# Nanobody design against a TetR regulator C-terminal domain protein

Target, a bacterial protein containing a Firmicutes-type TetR transcriptional regulator C-terminal domain: MIEQFRNQELAQLHSRMNYDDILKFFAGMIEFMIREKILKKGNPELMAAQLALPVTAWINLCDREPSREEEAMGLIEKHVKQFFEIYKR

Starting nanobody (VHH): QVQLQESGGGTVQPGGSLKLSCSAAPETTSGLFQMGWFRQAPGQEREFVAGILWLVNVAYYADSVKGRFTISRDNAMNAVYLQMNSVKAEDTAVYYCAASSGYKPSRSESYFAYWGQGTQVTVSS

Here is the predicted structure of the unmutated complex.
Amino acid sequence: MIEQFRNQELAQLHSRMNYDDILKFFAGMIEFMIREKILKKGNPELMAAQLALPVTAWINLCDREPSREEEAMGLIEKHVKQFFEIYKR
Amino acid sequence: QVQLQESGGGTVQPGGSLKLSCSAAPETTSGLFQMGWFRQAPGQEREFVAGILWLVNVAYYADSVKGRFTISRDNAMNAVYLQMNSVKAEDTAVYYCAASSGYKPSRSESYFAYWGQGTQVTVSS
């Protein structure tokens, strides 16, 4: 069951990896979940972009405007939950 | 270095239930990518039972246990559990907790670098 996303671990991953590595990582994870019939069939690279790019944008917002960190983390959490709600099989 | 410790093994009747626990030291869990349970019956190769992708909290199972076993994690306790329901004689084995910090999800034991010592589960009348 896909219930929770670890915002702290996601932020740490984004800070340590470049853009291409982040997309490749999530595409591999999504491809695995599609094979395991956890997620609906789809294009893993596009699904990875749909998941990861908004998160990257909100992490960058925190870097530019630290006073908005709580807002950005809340949006990340809601976004990730909605992504898995939409794509769960 | 990740240190894993299993508990909860024992004897259970067919059709019964048992819950296994696996804890990791708090300072070692920040790098984990997936955790899982494997089992080995006498004279058999070690086989995958259940796994969980740590980052997204997604569970996956071997066909032989799907619908009977549930893997879960406790966000606060750095622990992973295996709830075993409707157990059968074929579930008798030593159960091992395993973990990986690698970024590739897999059912293969070769992708799990860290292992506990194992806990015996015996299903008998």

The site is a largely hydrophobic, helical surface built around target Phe25, Phe26, Met29, Phe32 and Met33, with charged residues such as Glu9, Arg16 and Glu36 nearby. The nanobody's CDR2 covers it with Leu53, Leu55, Val56, Val58 and Tyr60, helped by Phe33 in CDR1 and Tyr103, Pro105 and Arg107 in CDR3.

Every structure and every statement about binding here comes from computation, not from experiment. Numbering is sequential along each chain, and all swaps are in the nanobody. Each trial is made on, and compared with, the working design, meaning the best one so far.

Trial 1. L53F+P105G leaves predicted affinity about level. The ring at CDR2 position 53 covers target Met29, Phe32 and Met33 as leucine does, so there seems to be room for a larger hydrophobe. Gly105 gives up most of proline's contact with target Phe32, while binder Phe33 and Tyr103 add packing. The starting sequence remains the working design.

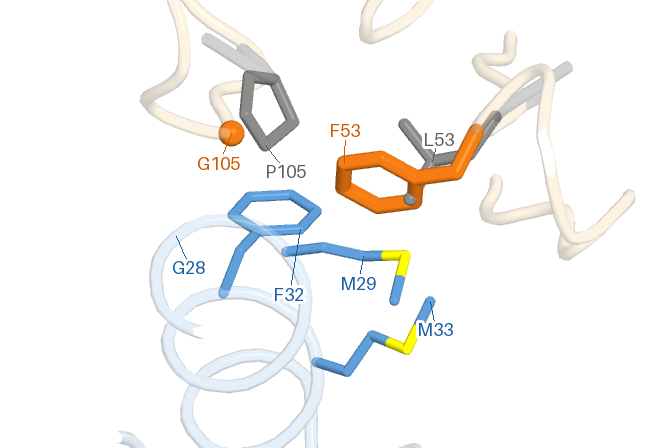
L53F+P105G beside target Gly28, Met29, Phe32 and Met33, with old side chains in gray, new ones in orange and target residues in blue. Only one of the repeated predictions is pictured each time, with dashes for its possible hydrogen bonds; the description keeps to bonds found in a majority of the models.

Trial 2. S30G+L53D+Y60R is far less likely to bind, by the model, which finds no reliable pose. Ser30 in CDR1 has no steady contact to lose. The other swaps replace side chains lying on target Phe32 with charged ones, and burying charge against a nonpolar surface is probably costly.

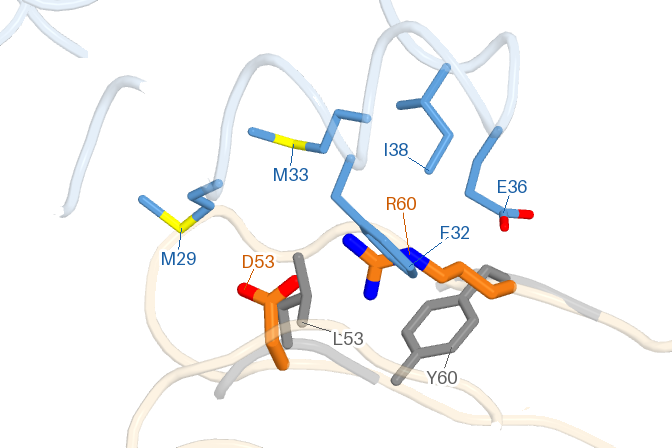
L53D+Y60R laid onto the earlier pose, with target Met29, Phe32, Met33, Glu36 and Ile38.

Trial 3. S30D+A59G+S106A makes no real difference to the prediction. Asp30 forms a salt bridge with target Arg16, but binder Leu53 loses its packing on target Met29, and these may offset each other. Positions 59 and 106 only graze the target before and after.

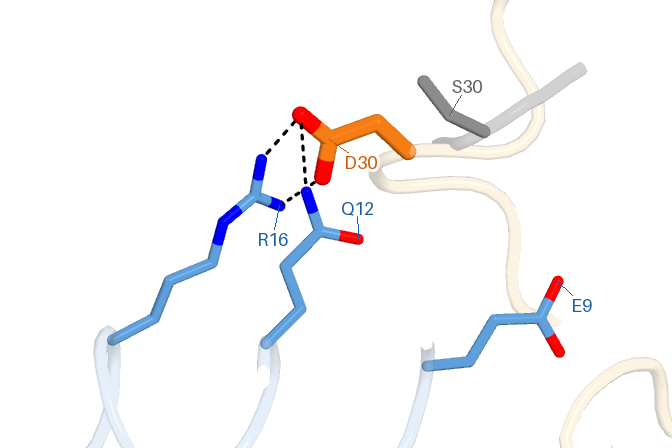
S30D with target Glu9, Gln12 and Arg16.

Trial 4. L53I+N57Q+Y60H brings a large predicted loss, with no dependable pose. Asn57 in CDR2 is peripheral, so suspicion falls on the others. Isoleucine branches closer to the backbone than leucine, and histidine offers target Phe32 a smaller, more polar ring than tyrosine.

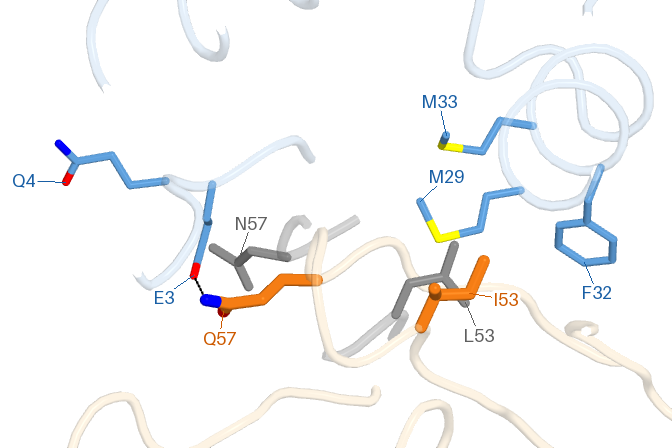
L53I+N57Q with target Glu3, Gln4, Met29, Phe32 and Met33.

Trial 5. With Y103H+P105I, predicted affinity holds steady. In CDR3, His103 keeps tyrosine's contact with target Phe25 and adds Met17, while Ile105 keeps target Phe32 and adds Met29. Binder Leu53 loses that same methionine, so some packing may simply change hands.

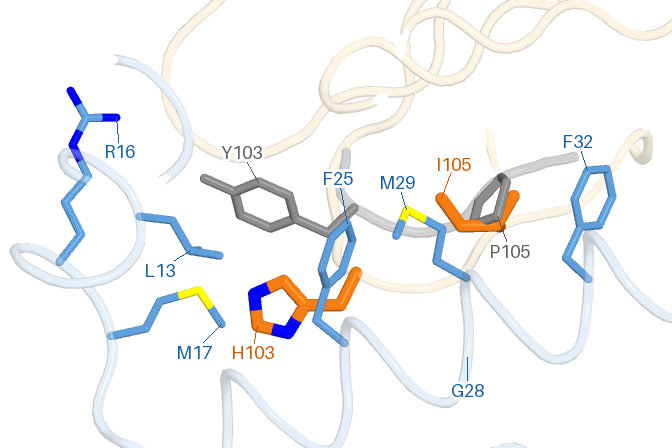
Y103H+P105I with target residues including Met17, Phe25, Met29 and Phe32.

Trial 6. Predicted affinity decreases sharply with F33Y+Y60E+S106N, and the pose becomes uncertain. Position 33 only gains a hydroxyl near target Phe25, and Ser106 has little contact to begin with. Glu60 is the likeliest cause, since it removes a ring from target Phe32 and brings negative charge near target Glu36.

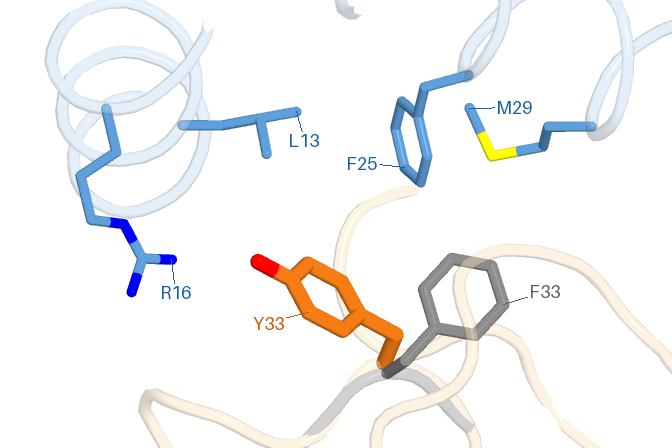
F33Y laid onto the earlier pose, with target Leu13, Arg16, Phe25 and Met29.

Trial 7. Y60M+R107T is a large predicted loss, and the model cannot place the nanobody with confidence. Methionine is hydrophobic but lacks tyrosine's flat face for target Phe32, and threonine cannot replace Arg107's salt bridge with target Glu36. Either change could contribute.

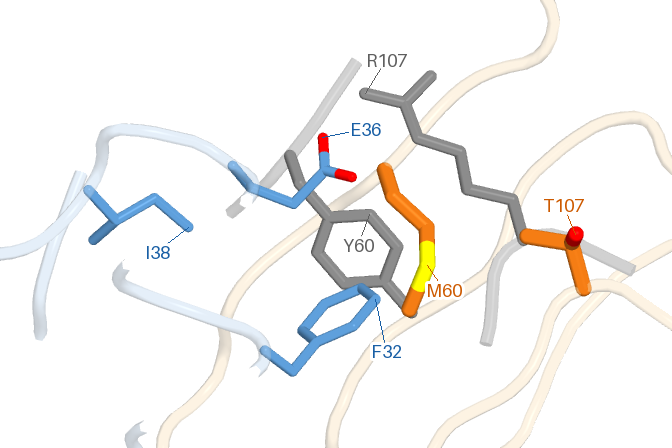
Y60M+R107T with target Phe32, Glu36 and Ile38.

Trial 8. F33Y+Y103F is about as likely to bind as the working design, by the model. Both rings stay on target Phe25, with Tyr33 adding a hydrogen bond to target Arg16 and Phe103 reaching target Met17. Tyr33 is thus tolerated here, which argues against it as the cause in trial 6.

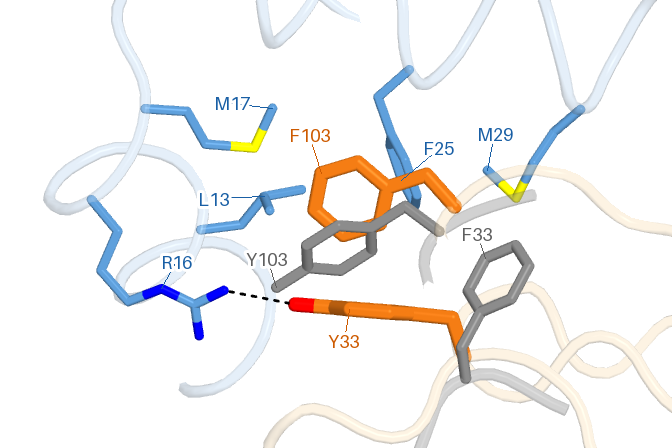
F33Y+Y103F with target Leu13, Arg16, Met17, Phe25 and Met29.

Trial 9. W54Y+N57S leaves the prediction essentially unchanged. Tyr54, like tryptophan, only brushes target Glu9. Ser57 trades asparagine's slight contact with target Ile2 for equally slight ones with Met1 and Gln4. Neither CDR2 side chain appears to carry much here.

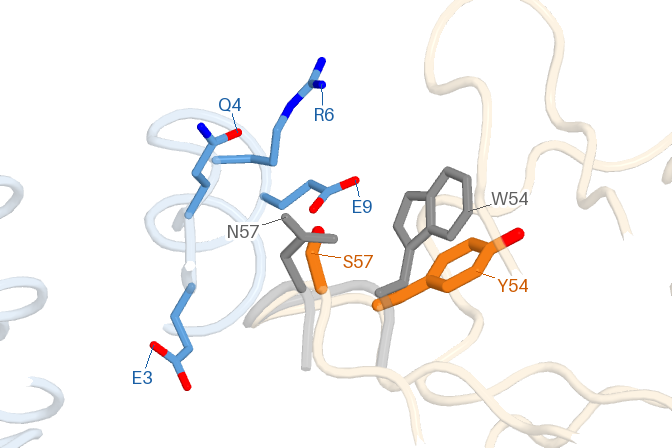
W54Y+N57S with target Glu3, Gln4, Arg6 and Glu9.

Trial 10. F33Y+V56F gives a predicted gain. Val56 in CDR2 reaches only target Met29 and Phe84, whereas Phe56 also packs against Phe5, Phe26, Leu51 and Val80, apparently filling a hydrophobic pocket. Tyr33 keeps target Phe25 and adds Leu13. Since F33Y brings no gain in trial 8, Phe56 is the probable driver, though it is not tested alone. Both swaps enter the working design.

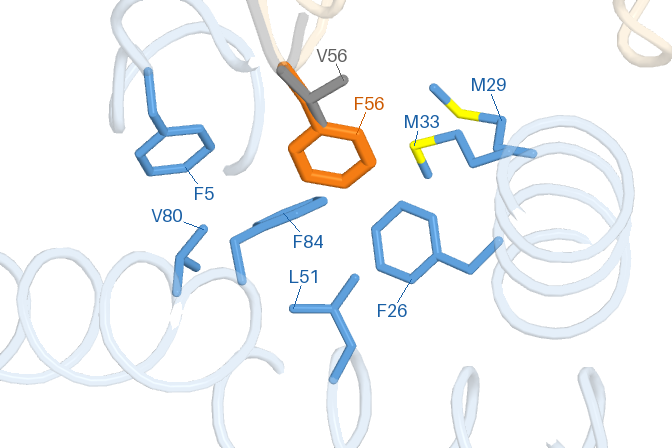
V56F with target Phe5, Phe26, Met29, Met33, Leu51, Val80 and Phe84.

Trial 11. L53N+Y60W makes binding much less likely, by the model, and yields no trustworthy pose. Asparagine puts a polar amide where leucine meets target Met29, Phe32 and Met33. Tryptophan remains aromatic but may be too bulky for tyrosine's place on Phe32.

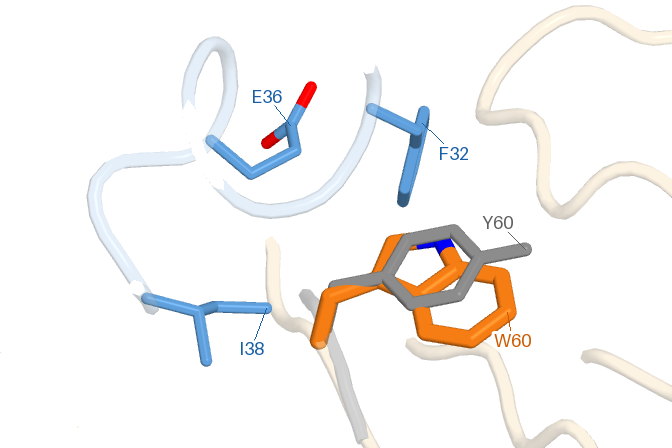
Y60W with target Phe32, Glu36 and Ile38.

Trial 12. For Y60F+S106T, predicted affinity decreases. Phe60 still lies on target Phe32, and Thr106 grazes it as serine does. Elsewhere, binder Val58 loses target Ile2 and binder Asn75 loses target Arg6. The missing hydroxyl or threonine's extra methyl may alter the fit, but the contacts at the swapped positions do not explain the loss.

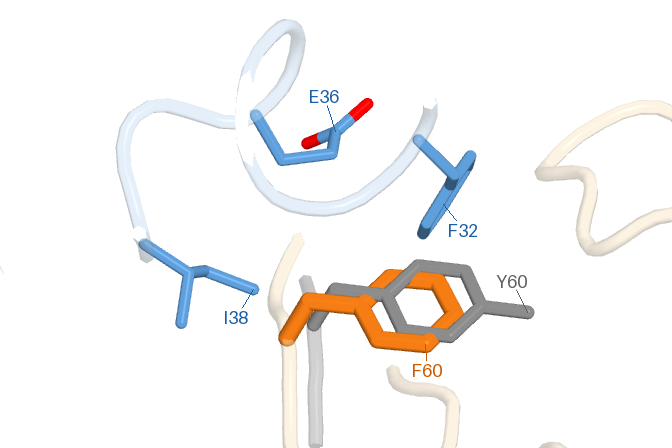
Y60F with target Phe32, Glu36 and Ile38.

Trial 13. S30A+S106P+R107N is neutral in the prediction, although the pose shifts. Position 30 loses its backbone hydrogen bond to target Arg16, Pro106 has no steady contact, and Asn107 gives up the salt bridge with target Glu36. Binder Leu53 leaves target Phe32 and Met33, while framework Phe38 and Phe48 move onto Phe32, perhaps compensating. The salt bridge seems dispensable, at least in this pose.

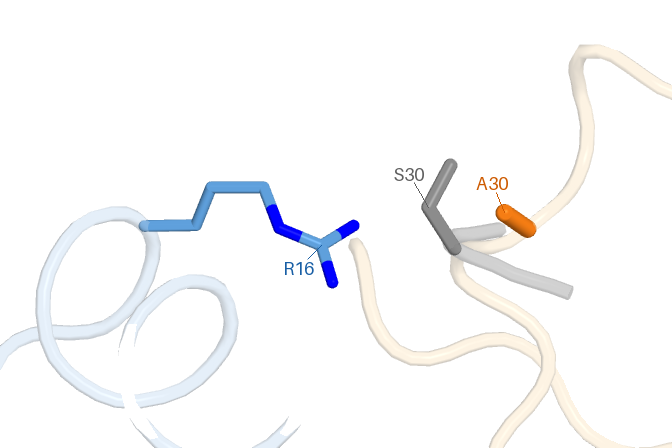
S30A with target Arg16.

Trial 14. F56R+Y60G causes a steep predicted loss and leaves no convincing pose. Arginine would bring a charge into the hydrophobic pocket that Phe56 fills, and glycine leaves no side chain to cover target Phe32. Either could plausibly undo the interface.

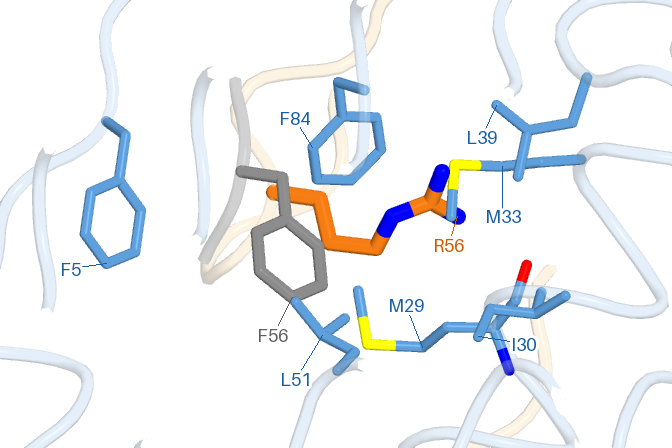
F56R laid onto the earlier pose, with target residues including Phe5, Met29, Leu51 and Phe84.

Trial 15. I52V+L53V is less likely to bind, by the model. Position 52 has no steady target contact with either residue. Val53 only skims target Met29 and Phe32 and misses Met33, and binder Phe56 loses target Phe5. Valine is probably too short to do leucine's job.

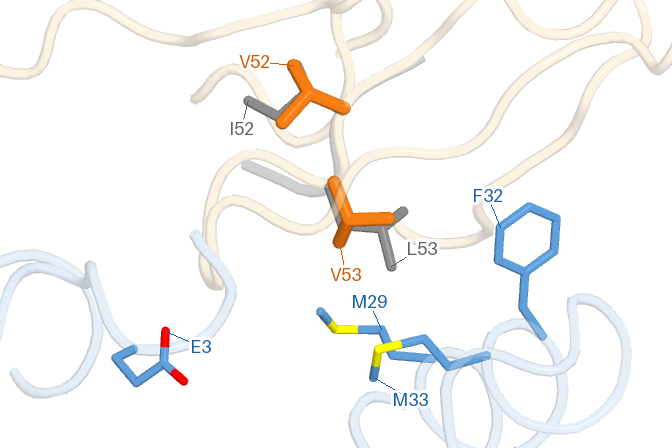
I52V+L53V with target Glu3, Met29, Phe32 and Met33.

Trial 16. Predicted affinity increases with A59P+P105G. Gly105 exchanges proline's packing on target Met29 and Phe32 for a backbone hydrogen bond to target Arg35. Binder Tyr33 now packs on target Met29 and hydrogen-bonds to its backbone, and binder Tyr103 reaches target Lys24. Pro59 only brushes target Ile38, but may stiffen CDR2. P105G brings no gain in trial 1, so the benefit may depend on Pro59 or the trial 10 swaps. Both swaps are carried forward.

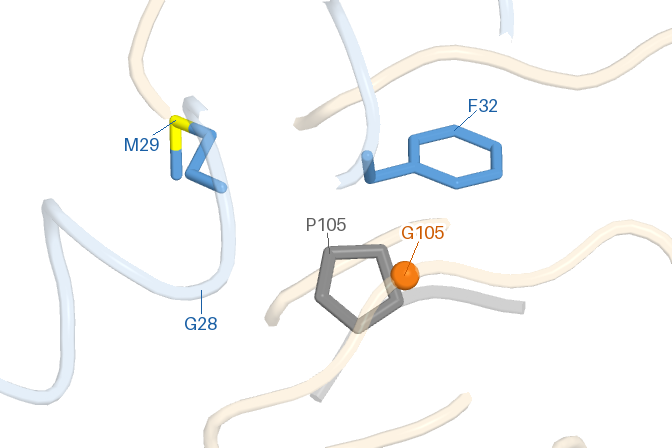
P105G with target Gly28, Met29 and Phe32.

Trial 17. T28R+N57S+G102S is more likely to bind, by the model. Arg28 in CDR1 hydrogen-bonds to target Gln12, where threonine has no steady contact. Ser57 preserves the packing and the hydrogen bond to target Gln4's backbone that Asn57 makes in the working design, and Ser102 loses glycine's slight contact with target Phe25. Arginine's reach is a plausible explanation, but no variant isolates it. All three join the working design.

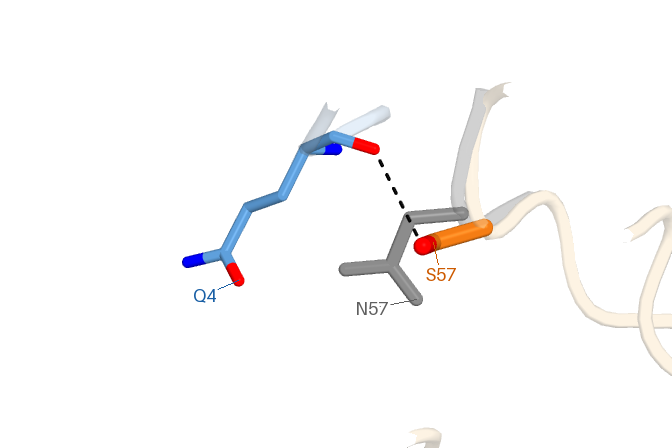
N57S with target Gln4.

Trial 18. S30R+W54L+K104V results in a predicted loss. Arg30 packs against target Arg16 where serine only grazes it, placing like charges together. Binder Tyr33 loses its packing on target Met29 and its hydrogen bonds to the backbone of Phe25 and Met29. Leu54 and Val104, like the residues they replace, make little or no contact.

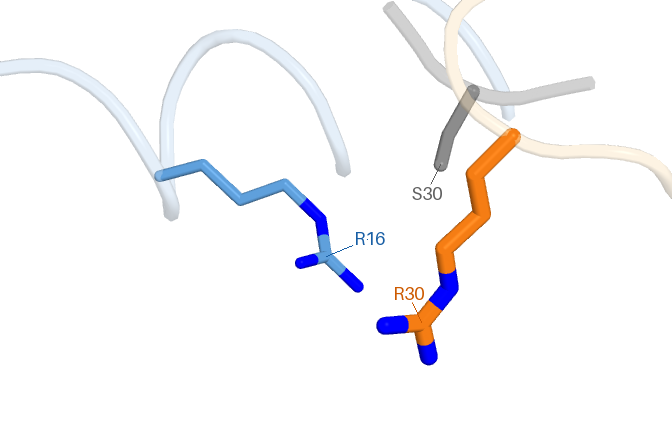
S30R with target Arg16.

Trial 19. With S30R+K104V, predicted affinity decreases greatly. Arg30 again sits near target Arg16, Tyr33 loses the same contacts, and Val104 only skims target Gly28 and Arg35. Charge repulsion is a reasonable inference, though K104V is present both times. The loss is larger than in trial 18, even though the retained Trp54 hydrogen-bonds to target Glu9, and the contacts do not explain why.

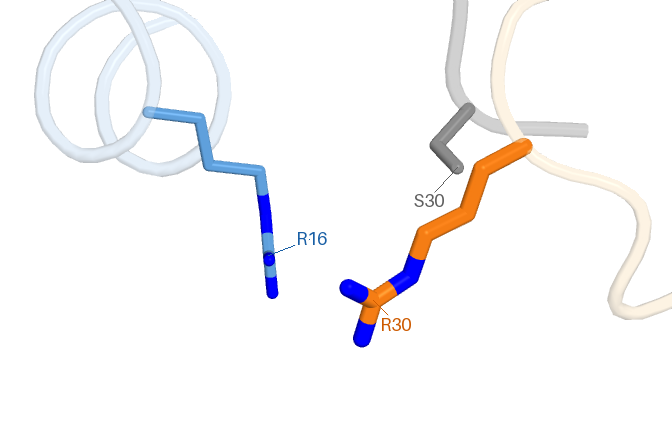
S30R shown beside target Arg16.

The best design overall comes from trial 17 and carries T28R+F33Y+V56F+N57S+A59P+G102S+P105G. It is far more likely to bind than the starting nanobody, by the model, although confidence in its interface is only moderate.

Final design: QVQLQESGGGTVQPGGSLKLSCSAAPERTSGLYQMGWFRQAPGQEREFVAGILWLFSVPYYADSVKGRFTISRDNAMNAVYLQMNSVKAEDTAVYYCAASSSYKGSRSESYFAYWGQGTQVTVSS

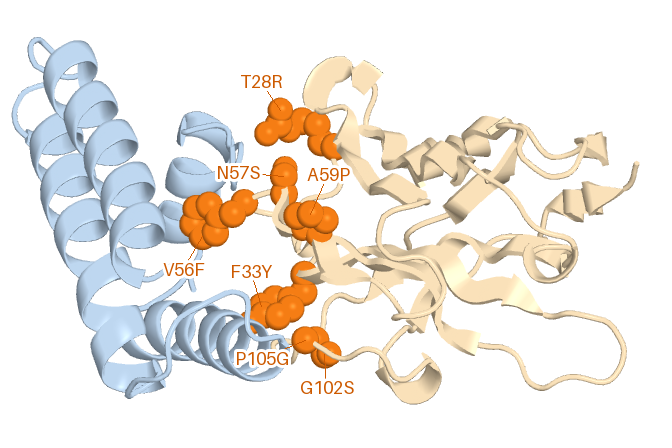
The final complex, with the target in pale blue, the nanobody in pale orange and side chains that differ from the start as orange spheres.

The predictions favor a hydrophobic CDR2 at the center of this interface. Binder position 56 suits phenylalanine, which fills the pocket lined by target Phe5, Phe26, Met29, Leu51, Val80 and Phe84. Position 53 suits leucine or phenylalanine against target Phe32 and Met33, flanked by Leu55 and Val58. Tyr60 on target Phe32 is best kept: every variant replacing it fares worse, although each also carries other swaps.

Around that core, the model favors rings at binder positions 33 and 103 over target Phe25, with Tyr33 also bonding to the target backbone. Polar contacts complete the edge: binder Arg28 to target Gln12, Ser57 to target Gln4, Gly105 to target Arg35, framework Arg73 to target Glu9 and, perhaps less critically, Arg107 to target Glu36. The predictions argue against charge at positions 53, 56 and 60, short or polar side chains at 53, and a positive charge at 30 facing target Arg16.